# Nanobody mutations against an HTH hxlR-type protein

The target is an HTH hxlR-type domain-containing protein from Candidatus Magasanikbacteria, possibly a single domain of it.

Target sequence: MHIVYTLQSSSKRFCDLEKDLEGISTRTLTIKLKKLQAEKMLEKKYNGSYELTDKGHGLKTVIEAMKKYGEKYLI

Starting nanobody binder, numbered sequentially along the chain: QVKLEESGGGLVQAGRSLRLSCAASEHISSNYMMGWFRQAPGKERESVAVIMVGDGSTSYADSVKGRFTISRDNAKKTLYLQMNSLKPEDTAVYYCAAINRSDVLLTSWGQGTQVTVSS

This is the structural model for those sequences.
């Protein structure tokens, strides 16, 4: 389940994220987006879509480094 | 939040060496990874070198293997990157990161230090 990977190339609205993250509940997605927004990894745009910040793009790089070295992280 | 401050960047001729330092505001626990990342203009940030705080194991990007060495001094709470045989392709802003393996959202980044390698 990878909100960061889903947003890496484009902004997306909540319903689009829900479709892309098949199997995620609305409650779970809301909680995760709220946490990511509070940590400044993404922001909500005027049109209601979500977009990664520069810090959020940095998070993708960290996750990829962890996977390369055999670490697992689900976000 | 752990605060990180990089230093040691600058302008250097190709073939020369440079050592980067990253001072941490507090002790970094064994459940962390620490690393050096770099970002050249117009490119995505990429990992350069990583060290596991718990057991000290390291890993390097292929492009820097044999030239760069990551190390840590627990007593000084400082992470180092020794960069030997520098190439113009190594020109980038270098960032230090402290990666919380339990919650990657708690990853701390430094502000970065510029390294410029002239031919």
């Amino acid at each position: 389940m990878h909100i960061v990977y889903t947003l890496q190339s484009s902004s997306k609205r909540f319903c689009d994220l829900e479709k892309d993250l098949e199997g995620i509940s609305t409650r779970t997605l809301t909680i995760k987006l709220k946490k990511l927004q509070a940590e400044k990894m993404l922001e909500k745009k005027y049109n209601g879509s979500y977009e990664l910040t520069d810090k959020g793009h940095g998070l993708k790089t960290v996750i990829e480094a962890m996977k390369k070295y055999g670490e697992k992280y689900l976000i | 939040q752990v605060k990180l401050e990089e230093s040691g960047g600058g302008l250097v001729q190709a073939g020369r060496s440079l050592r980067l330092s990253c001072a941490a505001s507090e002790h970094i626990s064994s459940n962390y990874m620490m690393g050096w990342f770099r970002q050249a203009p117009g490119k995505e940030r990429e990992s350069v070198a990583v060290i596991m705080v718990g057991d000290g194991s390291t890993s390097y990007a292929d492009s820097v293997k044999g030239r760069f060495t990551i190390s840590r001094d627990n007593a000084k709470k400082t992470l180092y990157l020794q960069m030997n045989s520098l190439k113009p392709e190594d020109t980038a802003v270098y960032y230090c990161a402290a990666i919380n393996r339990s919650d990657v959202l708690l990853t701390s980044w430094g502000q970065g230090t510029q390294v410029t390698v002239s031919s």

All structures and binding outcomes here are computed predictions, not laboratory measurements.

## Candidate 1

Q: Should I expect mutating the binder's aspartate 55 to leucine, leucine 105 to glutamate and serine 108 to lysine to boost binding?

A: Yes, a boost is predicted, and this candidate becomes the baseline. In the CDR3 loop, Leu105 lies against target Lys35, Leu36, Met41 and Leu59, whereas Glu105 forms a salt bridge with target Lys32. Ser108 has no lasting partner, but Lys108 pairs with target Glu39. In CDR2, Leu55 grazes target Tyr69, where Asp55 makes no stable contact. Matching the target's charges plausibly helps, though no mutation can be credited individually.

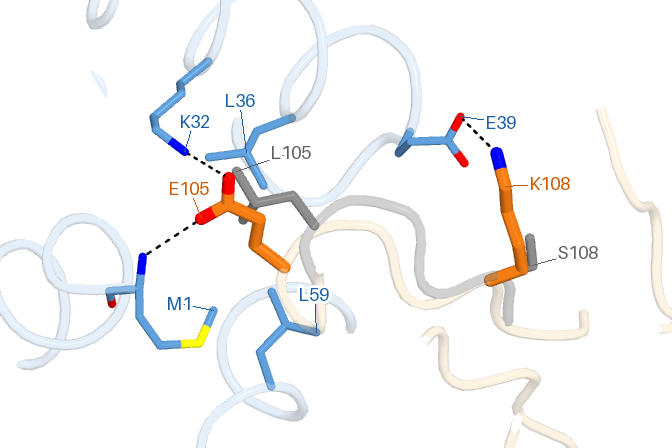
Leucine 105 to glutamate and serine 108 to lysine near target Lys32, Leu36, Glu39 and Leu59, with the old binder overlaid on the new pose (old side chains gray, new ones orange, target residues blue). These views use one predicted model apiece and draw its polar contacts as dashes; some don't hold up in repeat predictions, and the text doesn't count them.

## Candidate 2

Q: If the binder's serine 59 were mutated to aspartate, would you call the result a stronger or weaker binder?

A: Stronger, by prediction, so Asp59 joins the baseline. In CDR2, Ser59 rests on target Tyr69. Aspartate instead forms salt bridges with target Lys68 and Lys72. These lysines lie about a helical turn apart, which probably lets a single carboxylate serve both.

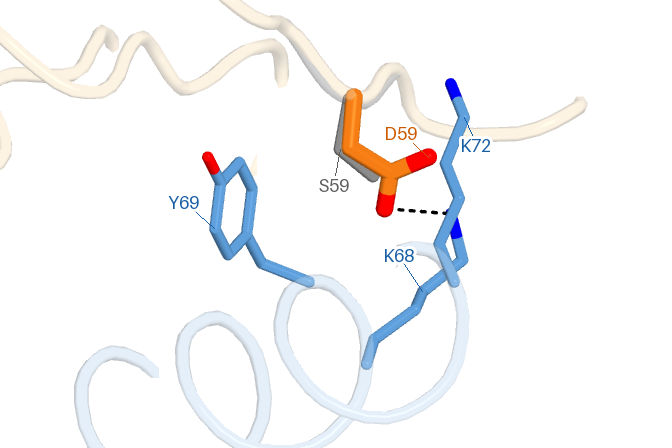
Serine 59 to aspartate, with target Lys68, Tyr69 and Lys72.

## Candidate 3

Q: Does mutating the binder's serine 57 to tyrosine, aspartate 59 to glutamine and lysine 108 to asparagine leave binding unchanged?

A: No, predicted binding drops sharply, and the baseline stays. Gln59 touches target Lys68 and Tyr69 but has no charge for salt bridges, and Asn108 only brushes target Glu39. In CDR2, Tyr57 keeps serine's packing on target Tyr69 and Tyr73, with a backbone hydrogen bond to Tyr69. The binder's framework Phe37 also loses target Thr61 and Ala65. Neutralizing the charges is a likely cause, though the mutations are not separated.

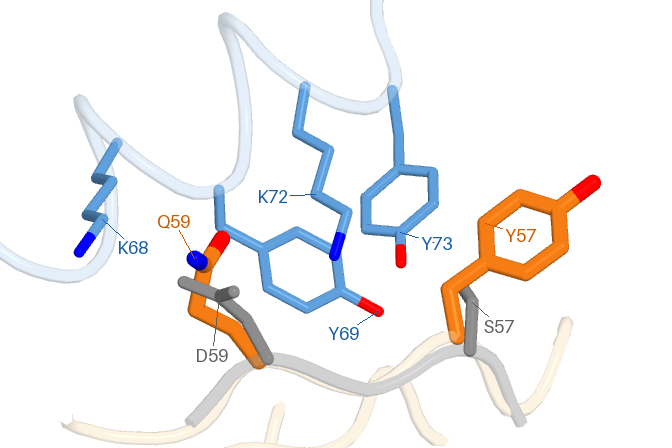
Aspartate 59 to glutamine and serine 57 to tyrosine, with target Lys68, Tyr69, Lys72 and Tyr73.

## Candidate 4

Q: With valine 50 mutated to methionine, glutamate 105 to methionine and threonine 107 to tryptophan, does the binder hold the target more tightly than the baseline does?

A: No, predicted binding is far weaker, and the mutations are dropped. In the baseline, the binder's Val50 (CDR2) meets target Tyr69, Thr107 (CDR3) meets target Leu59, and Glu105 pairs with target Lys32 while touching Leu36 and Leu59. The candidate has no reliable pose, so its contacts are unknown. Added bulk or the lost charge could be responsible.

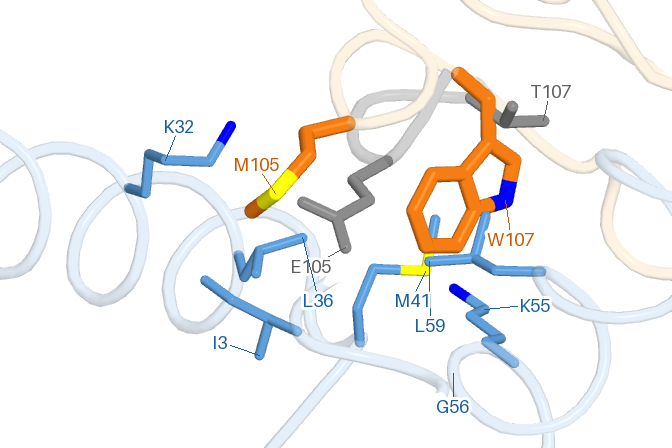
Glutamate 105 to methionine and threonine 107 to tryptophan, overlaid on the baseline pose near target Lys32, Leu36, Met41 and Leu59.

## Candidate 5

Q: Could mutating aspartate 59 to phenylalanine, arginine 101 to lysine and lysine 108 to aspartate cost the binder some of its grip?

A: Yes, the predicted grip loosens greatly, so the baseline stands. Phe59 lies on target Tyr69, giving up the salt bridges to Lys68 and Lys72. In CDR3, Lys101 touches target Met66 just as arginine does. Asp108 finds target Lys35 but also sits near the like charge of Glu39, its former partner. The binder's framework Glu44 loses its bridge to target Lys60 too. Poorer charge matching probably contributes.

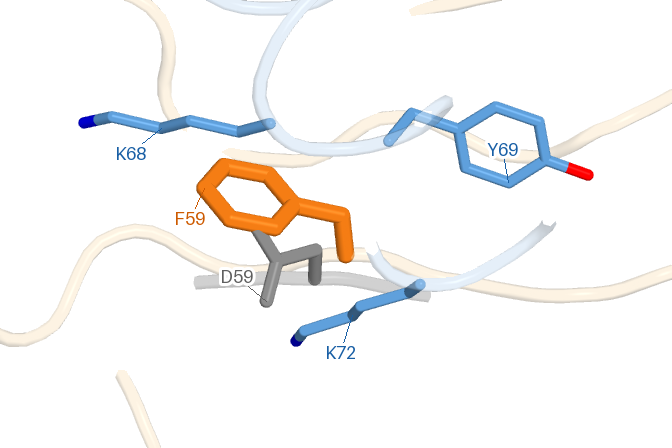
Aspartate 59 to phenylalanine, with target Lys68, Tyr69 and Lys72.

## Candidate 6

Q: Would mutating the binder's serine 57 to tyrosine, leucine 106 to valine and lysine 108 to arginine help or hurt the interaction?

A: It is predicted to hurt badly, and none is kept. In the baseline, Ser57 hydrogen-bonds to target Tyr69, Leu106 (CDR3) leans on target Lys35, and Lys108 pairs with target Glu39. The candidate cannot be placed with confidence, even though arginine preserves the positive charge. Tyr57 also appears in candidate 3, but is never tested alone, so the cause remains open.

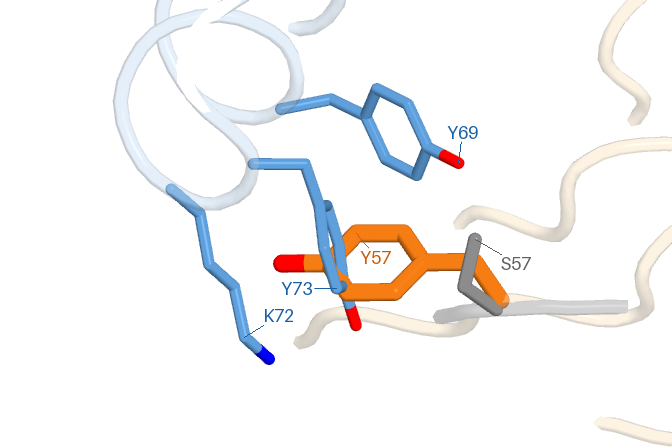
Serine 57 to tyrosine, overlaid on the baseline pose near target Tyr69, Lys72 and Tyr73.

## Candidate 7

Q: Should I expect mutating the binder's aspartate 59 to serine, leucine 106 to glycine and lysine 108 to serine to boost binding?

A: No, expect a steep decline, which leaves the baseline in place. No dependable pose emerges. The serines restore the starting residues and remove the charges that pair with target Lys68, Lys72 and Glu39. Glycine removes the side chain resting on target Lys35 and may also make CDR3 more flexible. Any of these losses could matter.

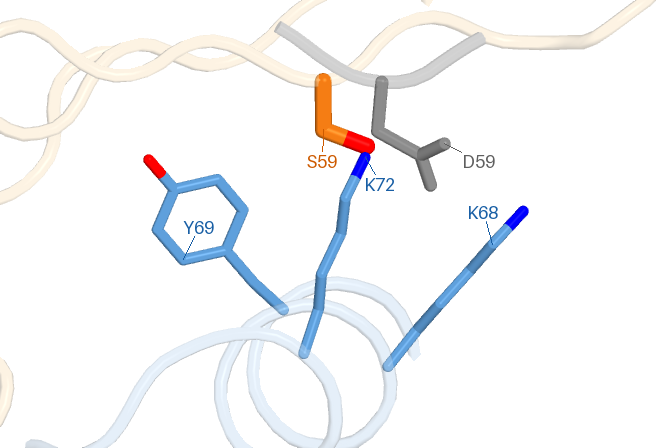
Aspartate 59 to serine, with target Lys68, Tyr69 and Lys72.

## Candidate 8

Q: If the binder's leucine 55 were mutated to serine, would you call the result a stronger or weaker binder?

A: Weaker, according to the prediction, so Leu55 stays. Either residue only grazes target Tyr69, so direct contact does not explain the decline. Elsewhere, the binder's Ser57 loses its hydrogen bond to Tyr69, Asp59 its packing on target Lys68, and Glu105 its contact with target Leu59. A larger nonpolar residue may help position CDR2.

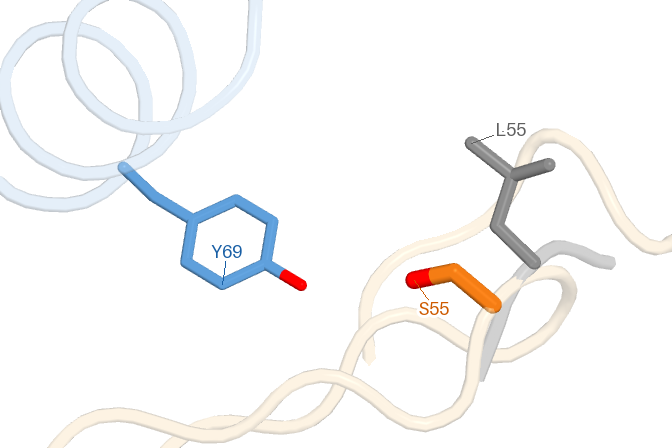
Leucine 55 to serine, with target Tyr69.

## Candidate 9

Q: Does mutating the binder's methionine 52 to serine leave binding unchanged?

A: No, predicted binding goes up, and Ser52 enters the baseline. In CDR2, Met52 presses against target Tyr69, which serine scarcely reaches. The binder's Val50 gains target Met66 and Glu105 gains packing on target Lys32, while Arg101 leaves Met66 and both Glu105 and Thr107 leave target Leu59. The smaller side chain may let the binder settle into a better fit.

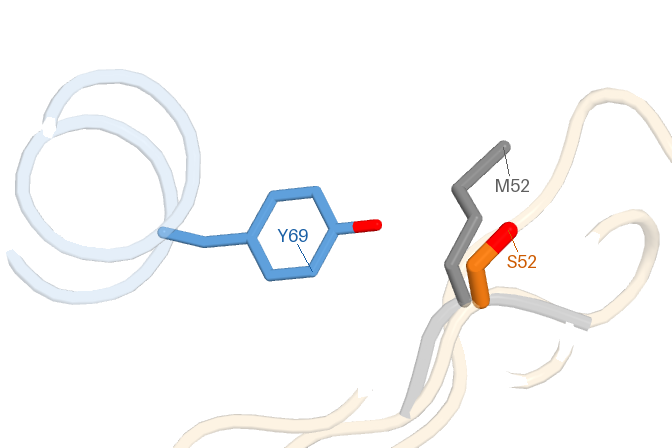
Methionine 52 to serine, with target Tyr69.

## Candidate 10

Q: With leucine 55 mutated to methionine, does the binder hold the target more tightly than the baseline does?

A: No, predicted binding is essentially unchanged, and Leu55 is retained. With Ser52 in place, neither leucine nor methionine makes lasting contact with the target. They are similar in size and both nonpolar, so either could play the indirect role suggested by candidate 8.

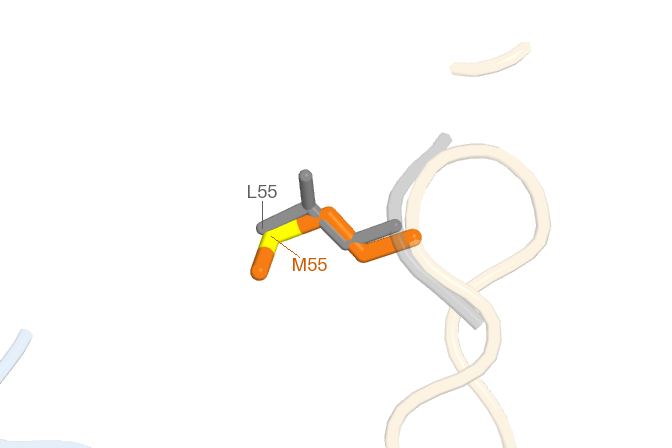
Leucine 55 to methionine, with no target residue near enough to draw.

## Candidate 11

Q: Could mutating valine 50 to leucine, threonine 58 to serine and aspartate 59 to tyrosine cost the binder some of its grip?

A: Yes, the predicted grip loosens, and the baseline is kept. All lie in CDR2. Val50 sits against target Met66 and Tyr69, while the larger Leu50 only skims these and Ala65. Ser58 lacks the backbone hydrogen bonds that link Thr58 to target Lys72 and Tyr73. Tyr59 touches target Tyr69 and hydrogen-bonds to Glu71, but forfeits the lysine salt bridges. Together, the mutations appear to unseat the loop.

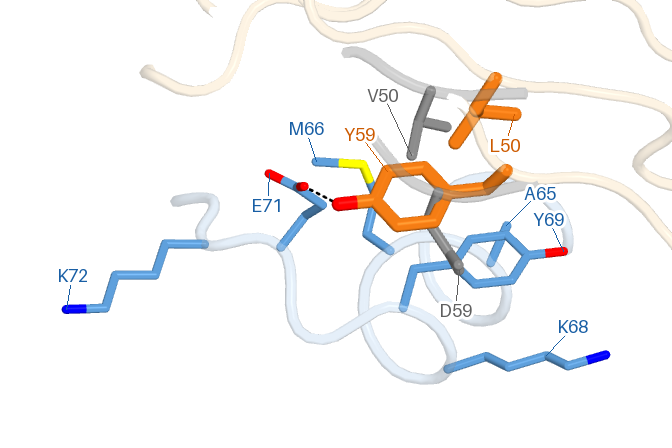
Aspartate 59 to tyrosine and valine 50 to leucine, with target Ala65, Met66, Lys68, Tyr69, Glu71 and Lys72.

## Candidate 12

Q: Would mutating the binder's glutamate 105 to phenylalanine help or hurt the interaction?

A: It is predicted to hurt severely, so Glu105 stays. In the current baseline, glutamate nestles against target His2, Ile3, Val4 and Lys32, hydrogen-bonding to the backbone of Ile3 and Val4 and forming a salt bridge with Lys32. Phenylalanine yields no trustworthy pose. Its ring can supply none of those polar bonds and may be too bulky.

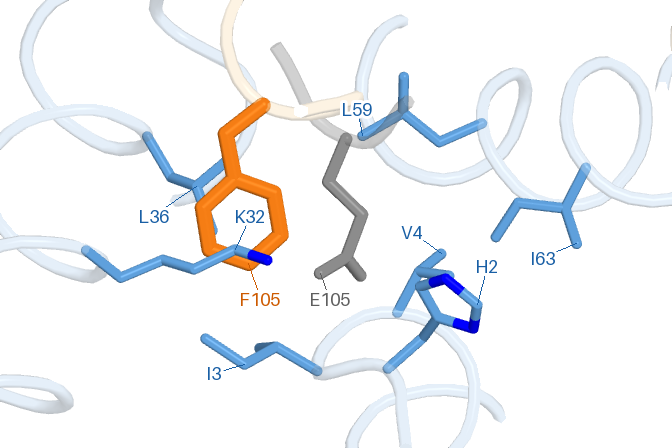
Glutamate 105 to phenylalanine, overlaid on the baseline pose near target His2, Ile3, Val4, Lys32 and Leu36.

## Candidate 13

Q: Should I expect mutating the binder's lysine 108 to tyrosine to boost binding?

A: No, expect a large decline; Lys108 remains. Tyrosine still lies against target Glu39 but cannot form the salt bridge. Farther away, the binder's Val50 loses target Met66, and Thr58 and Asp59 lose contacts with target Lys72. This lone mutation suggests that the charge pair helps anchor the whole pose. Charge may not suffice, however, since arginine does poorly alongside other mutations in candidate 6.

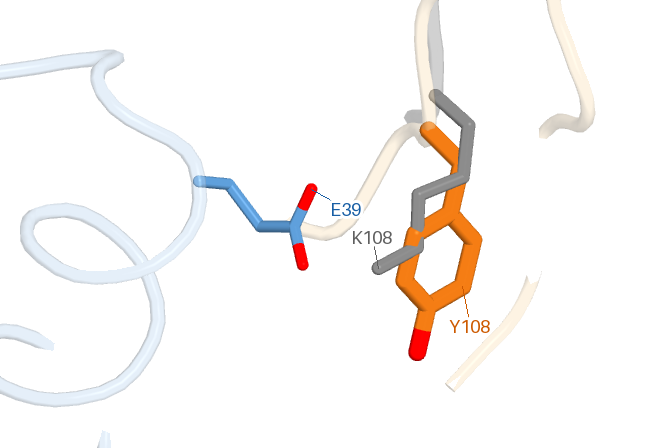
Lysine 108 to tyrosine, with target Glu39.

## Candidate 14

Q: If the binder's leucine 106 were mutated to arginine, would you call the result a stronger or weaker binder?

A: Weaker in the prediction, so Leu106 is kept. Arginine abandons leucine's packing on target Lys35 for a salt bridge with target Glu39, already the partner of the binder's Lys108. The binder's Asp103 switches from target Lys32 to Lys35, and Glu105 loses its hydrogen bond to the backbone of target Ile3. The new bridge apparently fails to repay this rearrangement of CDR3.

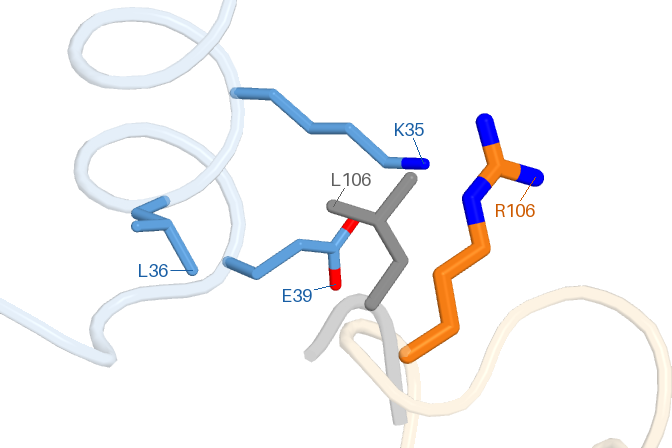
Leucine 106 to arginine, with target Lys35, Leu36 and Glu39.

## Candidate 15

Q: Does mutating the binder's aspartate 59 to lysine leave binding unchanged?

A: No, predicted binding goes down, and Asp59 stays. Lys59 rests on target Tyr69, and the salt bridges to Lys68 and Lys72 vanish. The binder seems to shift: its Met33 (CDR1) moves from target Tyr69 to Glu71, and Arg101 pairs with Glu71. Together with candidate 2, this suggests that the target's lysines favor a negative charge here.

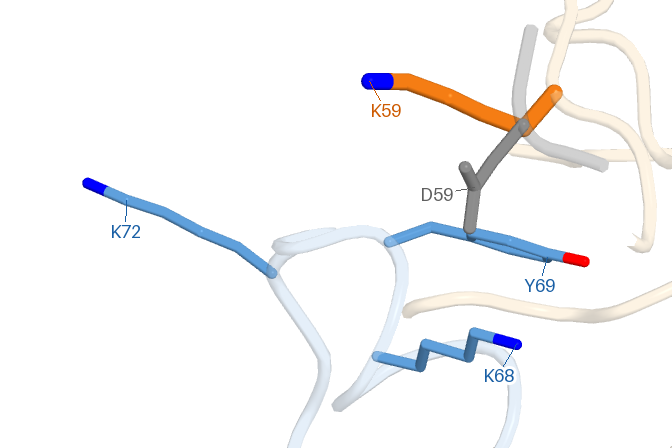
Aspartate 59 to lysine, with target Lys68, Tyr69 and Lys72.

## Candidate 16

Q: With isoleucine 99 mutated to aspartate, does the binder hold the target more tightly than the baseline does?

A: No, predicted binding is much weaker, and the mutation is discarded. At the start of CDR3, Ile99 sits against target Val62 and Met66. With aspartate, no convincing pose is found. Burying a charge against these nonpolar side chains would cost it its surrounding water with little in return, which probably explains the loss.

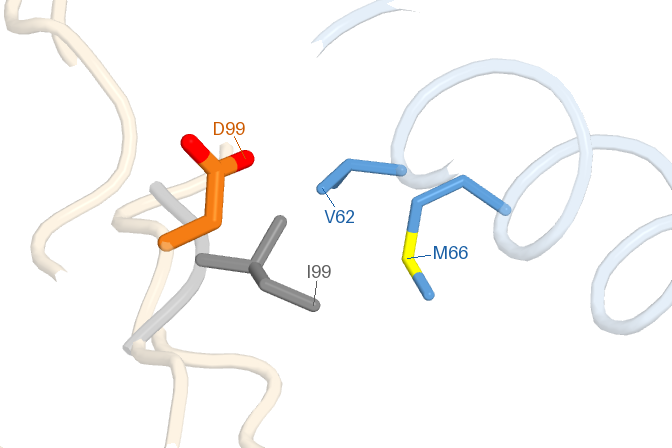
Isoleucine 99 to aspartate, overlaid on the baseline pose near target Val62 and Met66.

## The best design

Candidate 9 is the best overall. It carries methionine 52 to serine, aspartate 55 to leucine, serine 59 to aspartate, leucine 105 to glutamate and serine 108 to lysine. It is predicted to bind far better than the starting nanobody, with moderate confidence in the modelled interface.

Final sequence: QVKLEESGGGLVQAGRSLRLSCAASEHISSNYMMGWFRQAPGKERESVAVISVGLGSTDYADSVKGRFTISRDNAKKTLYLQMNSLKPEDTAVYYCAAINRSDVELTKWGQGTQVTVSS

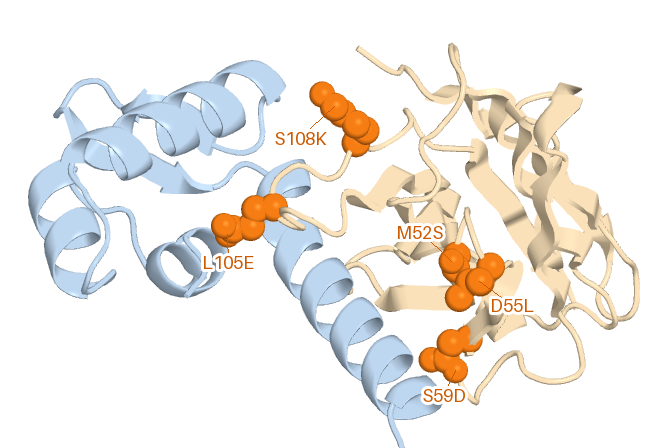
The whole final complex, with the target pale blue, the binder pale orange and the side chains that differ from the start as orange spheres.

## What this target wants from a binder

The predictions favor a nonpolar center on the target helix bearing Val62, Ala65, Met66 and Tyr69. The binder covers it with Met33, Phe37, Val50, Ile99, Val104 and Trp109, though only Ile99 is tested alone.

Around that center, they favor matched charges: the binder's Asp59 for target Lys68 and Lys72, Glu105 for target Lys32 and the backbone of Ile3 and Val4, and Lys108 for target Glu39. The binder's Glu44 and Asp103 also pair with target Lys60 and Lys32. Small serine is preferred to methionine at binder position 52, leucine or methionine suits 55, and leucine suits 106.

The predictions argue against aspartate at binder position 99, lysine at 59, serine at 55, and aromatic rings in place of the charges at 105 and 108. They also disfavor arginine at 106, even though it forms a salt bridge of its own.